Researcher: The target is a 3'-5' exonuclease domain-containing protein from Fabaceae.

Target sequence: MATVTHRESRFNHDVLTVYLAGDYITVTVTASASVVKRWLSSTLYFSRTFVYFNRLVVGLGVHWTPGGRAPPLDTLQLCVGRRCLIFQLAHANGVPESLRTFLNDPNHTFVGFWNHSDRRKLKYSEYELEMFTDPLDLRLFCENLAQASVVEIVEKCLGFQIFKPSEIGRSMWYNSYLSDEQVTYATVDAYCAFLIGRNIRAWSIG

Starting minibinder: SEEGFIAHFKSDDDEDKDEYTITYLEVLLEELRANADFNSKEKRIIRKILEVILANAGGNEEIESLAHQALAALDAQQ

The two are predicted to dock like this:
């Protein structure tokens, strides 16, 4: 269903193209603070009209490697339109100030699924990433979907099927090389959250 | 300010400007086609931006085509 159509290694990041339901999403996978800074700068520049209108919707997701009582976060995903970042917190040697400013900006609307703990987990992670408010849980703003899986929510709200194998969701997210399946899994979550958030005008809910 | 924001769409680097303008227009056009609830103030600002982009297109046909498509999408909303 969703698939990687291109993958290229560059200095300090990978660039992939993920195909989903007719859409091509450009994904940057990195542990580099400077790459995150550039990604944010260009992404905000291309969306600057919606930033100006206070309409920016950001799909947000996190992953970790299973184990122990409270495993540290391994990745942070941010998706704006067809541009997705997978920031490998597990291997980062710092975070850029622009990321702290971005996450803590009250005029950005962060959205996701089953995300009630994400803000707390980011705050108590190694880099202490603060968010101004909790990201919206899209289950709560779509009719009769409060107990629904992400697959059910996506089918109801977007009209297409996605595949979320539990073995990928519970995989080794701390690996320095994320497999195509891990990148696809993380990207699909964040992109679908962005699409639904835009469709329901999530900026107007906050 | 509104005037200051709109002025950001003028270019000072021809090659990088065109590529960035094309990407901006593609993002804007997708949003205009996906979401039709912009208010009158927002539509006016978007129209002014597109006029500035067209005035500074320098004959770039892709920019002109995308900007005209965005204007058409904006007008289709009301």

Modeller: All structures and binding effects here are inferred by computation, not measured.

Researcher: The first mutant is V27M+E42M. Binder V27 rests on target F46, while E42 touches target F53 and forms a salt bridge with R55. What happens?

Modeller: Predicted binding is reduced, so the starting design remains the parent. M27 reaches target V80, but M42 cannot pair with R55's charge, and binder F38 loses contact with target F53 and R55. Those losses may outweigh the added packing.

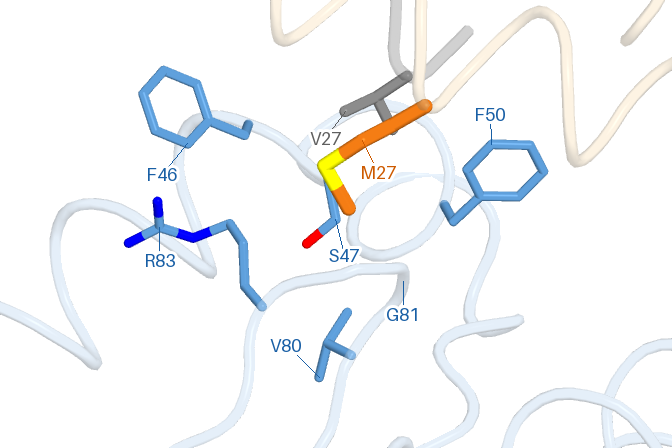
V27M near target F46 and V80, with the old side chain gray, the new orange and target residues blue. Each close-up shows one of several predicted models, with close polar atoms joined by dashes; a bond that most other predictions lack is treated as absent in the text.

Researcher: What about Y20K+E42Q? Binder Y20, in the second helix, lies against target Y45 and F46, and E42, in the third, pairs with target R55.

Modeller: This becomes the parent, as predicted binding is improved. K20 keeps the tyrosine's partners, probably through its hydrocarbon stem. Q42 retains target F53 without the salt bridge, and binder L28 meets target F50. Neither mutation can be credited alone.

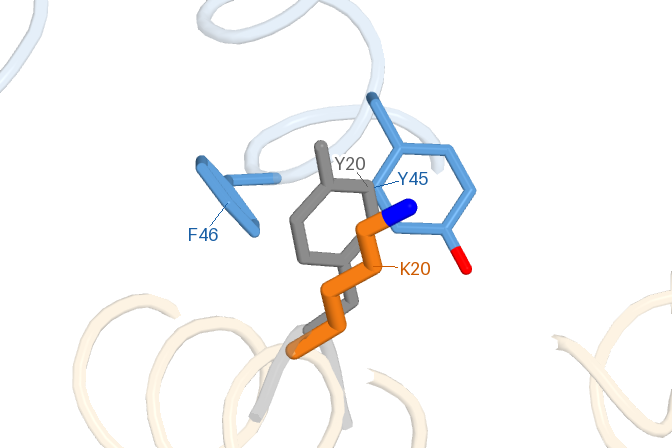
Y20K beside target Y45 and F46.

Researcher: And F5W+Y24V? In the first helix, binder F5 touches target R48, T49 and Y52. Binder Y24 contacts R48 and hydrogen-bonds to T49.

Modeller: Predicted binding is greatly reduced. W5 keeps the same neighbours, but V24 contacts target Y45 and F46 instead, and binder E2 loses its backbone hydrogen bond to target Y52. Valine lacks tyrosine's reach and hydroxyl, a plausible cost.

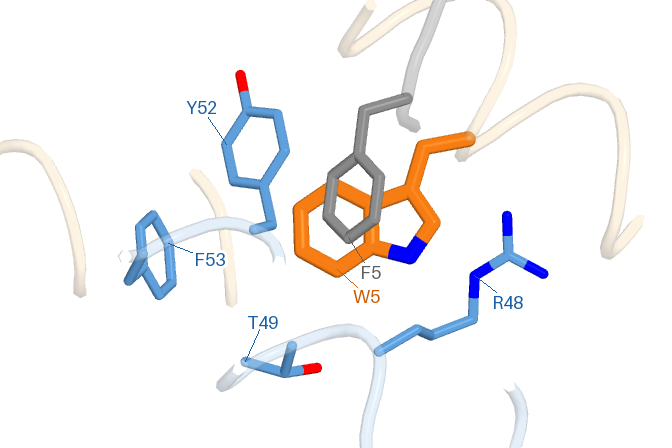
F5W beside target R48, T49 and Y52.

Researcher: In the binder's loop, A36 grazes target R201, while D37 salt-bridges to it and makes a backbone hydrogen bond to target R55. How does A36V+D37G fare?

Modeller: Predicted binding is improved, and both mutations join the parent. V36 nestles against target R198, R201 and W203, with a backbone hydrogen bond to R201. G37 gives up the salt bridge but keeps the R55 bond. Valine adds nonpolar surface, and glycine's flexibility may help seat it.

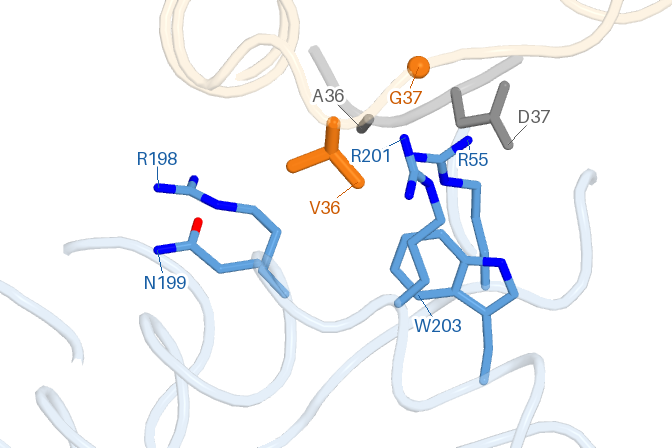
A36V+D37G among target R55, R198, R201 and W203.

Researcher: Consider Y24N+F38Y. Binder Y24 now touches target F46, R48 and T49, and loop residue F38 lies against target F50, F53 and R55.

Modeller: Predicted binding is sharply reduced. No reliable bound arrangement emerges, so there are no new contacts to interpret. Losing the ring at 24 or crowding a hydroxyl among the target's phenylalanines could be responsible.

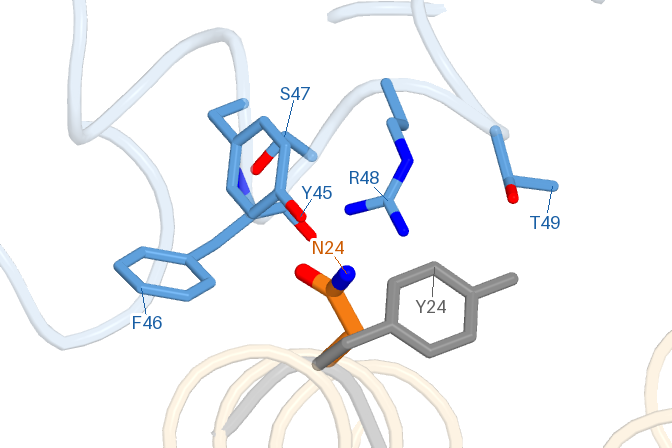
Y24N overlaid on the parent's pose, near target F46, R48 and T49.

Researcher: What does F9N+V27I do? Binder F9 leans on target R48, and V27 on target F46.

Modeller: It leaves predicted binding much reduced, and the binder's placement uncertain. Asparagine may poorly replace a ring lying against arginine, though the bulkier isoleucine could also interfere.

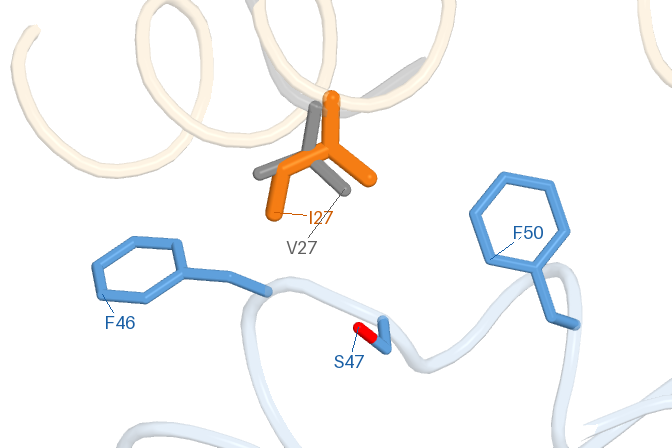
V27I overlaid on the parent's pose, near target F46 and F50.

Researcher: And S11R+E30D? Binder S11, in a loop, has no stable target partner, while E30 salt-bridges to target R82 and R198.

Modeller: Predicted binding is essentially unchanged, so the parent stays. R11 finds no lasting contact, and the shorter D30 pairs only with R82, suggesting that this position's bridge to R198 is dispensable.

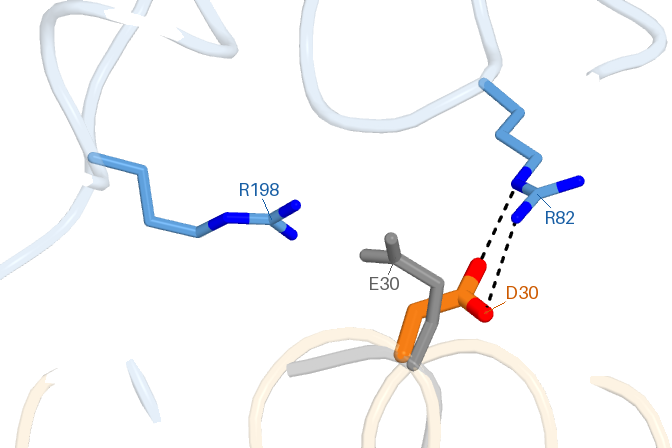
E30D with target R82 and R198.

Researcher: What about E30Q+Q42L? Binder E30 pairs with those arginines, and Q42 touches target F53 and now hydrogen-bonds to R55.

Modeller: Here predicted binding is reduced. Q30 merely rests against target R82, and L42 contacts F53 and R55 without the hydrogen bond. Packing apparently fails to repay the lost polar interactions.

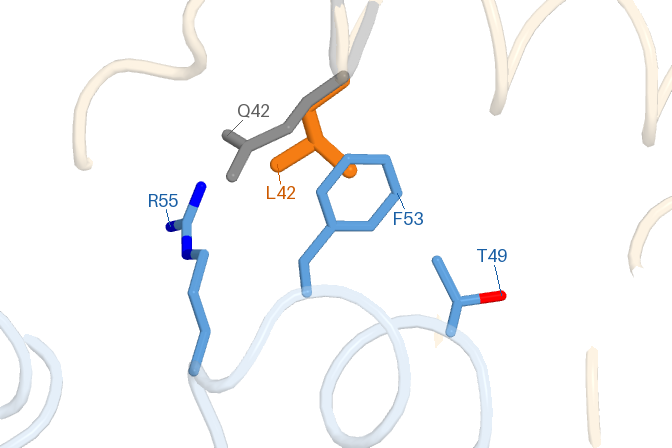
Q42L beside target F53 and R55.

Researcher: How about F5Y+Q42E? Binder F5 sits against target R48, T49 and Y52, and Q42 bonds to target R55.

Modeller: The pair gives reduced predicted binding. Y5 adds hydrogen bonds to R48 and T49, and E42 salt-bridges to R55, but binder E2 loses its bond to Y52 and binder E31 its bridge to R55. The new interactions may come at the expense of existing ones.

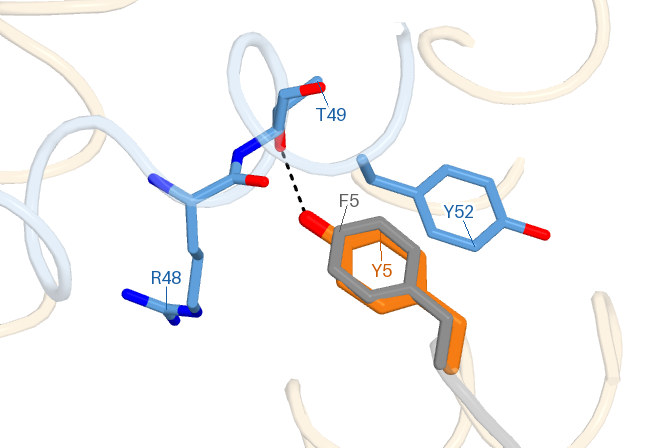
F5Y beside target R48, T49 and Y52.

Researcher: Take T23I+S40A. Binder T23 touches target F46, while S40, in the third helix, makes no persistent contact.

Modeller: Predicted binding stays about the same, and neither mutation is kept. I23 still touches F46, binder Y24 loses that contact, and A40 remains unengaged. Extra hydrophobicity here seems to offer little.

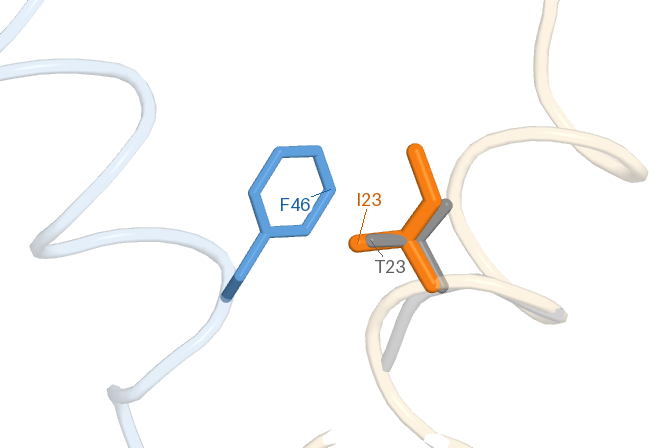
T23I beside target F46.

Researcher: And K20Y+E30N? Binder K20 lies along target Y45 and F46, and E30 bridges target R82 and R198.

Modeller: Predicted binding is roughly unchanged, leaving the parent in place. Y20 keeps the same aromatic partners, while N30 only brushes the arginines. Both positions appear tolerant, although opposing effects could cancel.

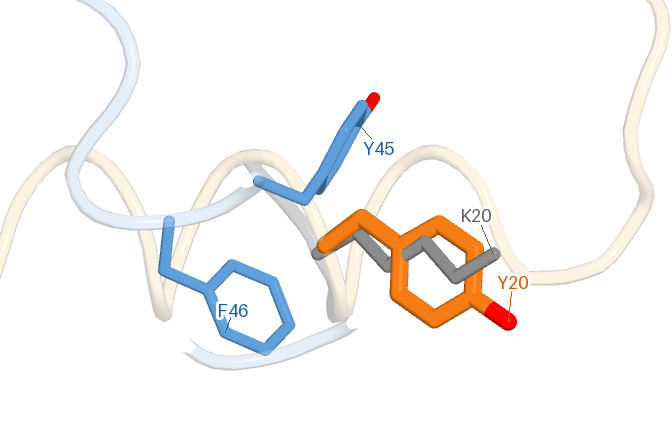
K20Y beside target Y45 and F46.

Researcher: What if E30D+Q42E come together, altering the binder's links to target R82 and R198, and to F53 and R55?

Modeller: There is no appreciable change in predicted binding, and the parent stands. D30 pairs with R82, and E42 with R55 while touching F53. Since glutamate is tolerated here, F5Y looks the likelier cause of the drop with F5Y+Q42E.

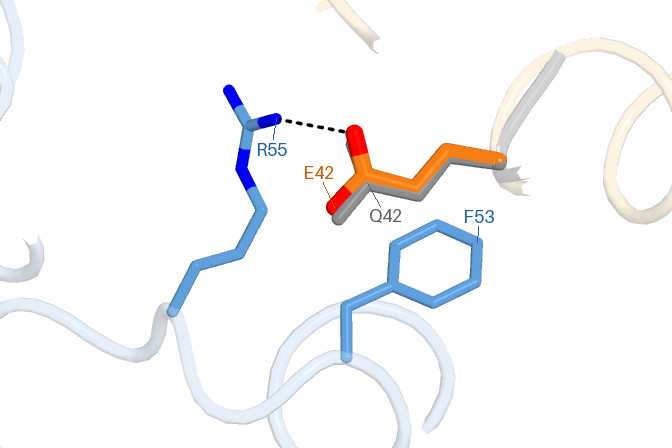
Q42E beside target F53 and R55.

Researcher: How does F5N+F38Y fare? Binder F5 covers target R48, T49 and Y52, and F38 meets target F50, F53 and R55.

Modeller: Predicted binding is strongly reduced, with no dependable model of the complex. Both aromatic contact patches may be disturbed. F38Y again accompanies the removal of another ring, so its own effect is unclear.

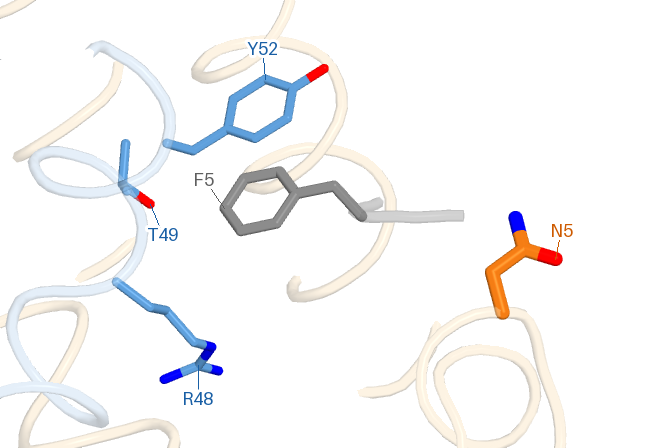
F5N overlaid on the parent's pose, near target R48, T49 and Y52.

Researcher: And F5D+Y24D? Both binder rings contact target R48 and T49.

Modeller: The result is greatly reduced predicted binding, and the binder cannot be placed with confidence. Aspartate might seem suited to arginine, but short, charged side chains probably cannot replace the rings' broad packing.

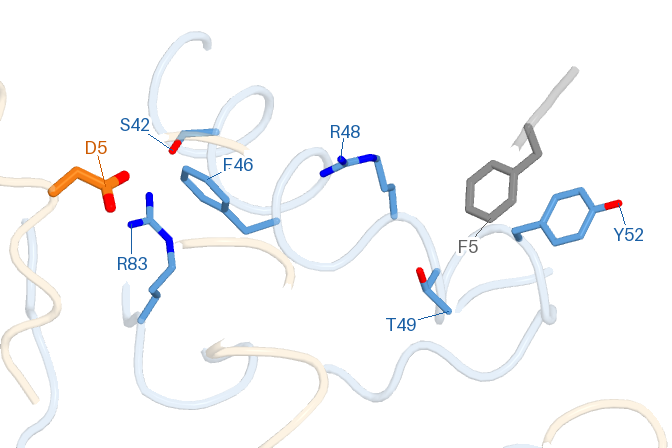
F5D overlaid on the parent's pose, near target R48, T49 and Y52.

Researcher: What of Y24L+G37N? Binder Y24 touches target F46 and R48 and bonds to T49, while G37 has the backbone bond to target R55.

Modeller: Predicted binding is markedly reduced. L24 only skims target Y45, F46 and R48, and N37 scarcely reaches target R55 and R201. Binder V36 and Q42 lose their hydrogen bonds too. Leucine may be a poor substitute for tyrosine, and asparagine may reshape the loop.

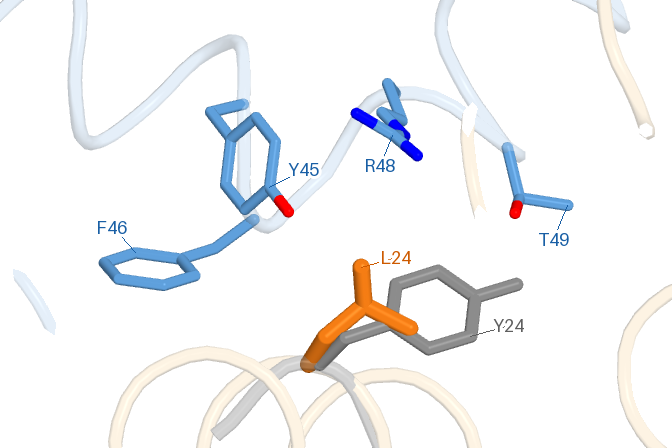
Y24L among target Y45, F46, R48 and T49.

Researcher: Consider F5Y+F9E. Both binder phenylalanines lie against target R48, with F5 also on T49 and Y52.

Modeller: This mutant has much reduced predicted binding and no trustworthy pose. F5Y is already suspect, but the larger drop suggests that glutamate also poorly replaces the ring at 9.

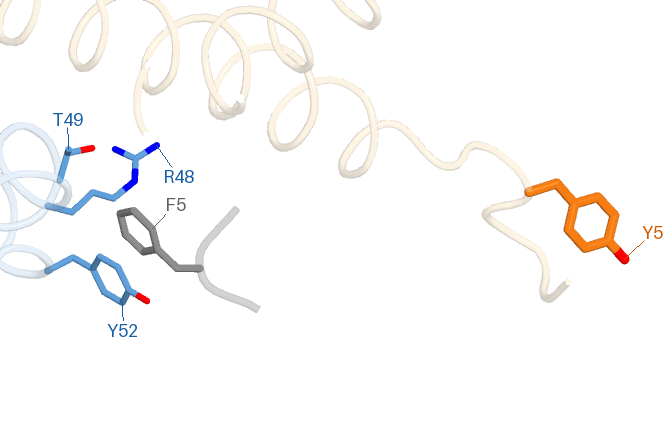
F5Y overlaid on the parent's pose, near target R48, T49 and Y52.

Researcher: And H8E+F9D? Binder H8 and F9 both touch target R48.

Modeller: Predicted binding is steeply reduced, and the new contacts are uncertain. R48 seems to favor rings alongside it over acidic partners, though aspartate could also destabilize the binder's helix.

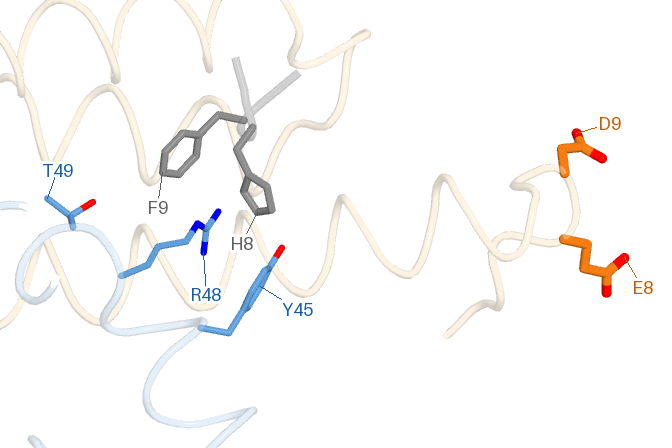
H8E+F9D overlaid on the parent's pose, near target Y45, R48 and T49.

Researcher: Which design is best overall?

Modeller: The parent carrying Y20K+A36V+D37G+E42Q, whose predicted binding is greatly improved over the start, with a confidently modelled interface.

Its sequence: SEEGFIAHFKSDDDEDKDEKTITYLEVLLEELRANVGFNSKQKRIIRKILEVILANAGGNEEIESLAHQALAALDAQQ

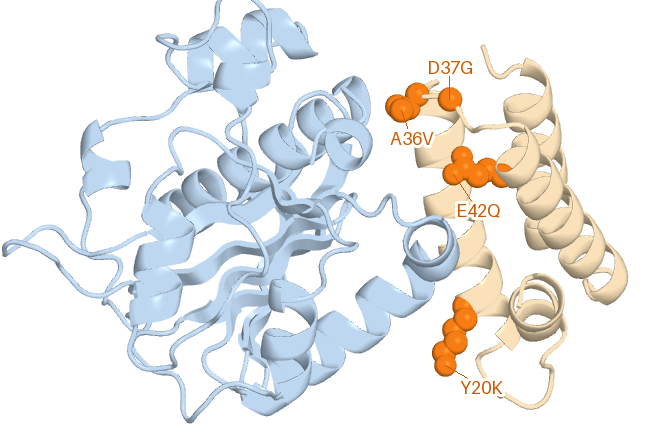
The final complex, with the target pale blue, the binder pale orange and the mutated side chains as orange spheres.

Researcher: What does this target want from a binder?

Modeller: The predictions favor binder F5, F9 and Y24 around target R48, with Y24 hydrogen-bonded to T49, and binder F38 against target F50 and F53. In the binder's loop they favor valine at 36 with glycine at 37, combining packing near target W203 with backbone bonds to R201 and R55.

Other binder positions look more permissive: lysine or tyrosine at 20, threonine or isoleucine at 23, an acid or asparagine at 30, and glutamine or glutamate at 42. The predictions disfavor mutants that put nonpolar residues at 42 or trade the rings around target R48 for smaller or acidic side chains. Because the mutations come in pairs, each single-position preference remains an inference.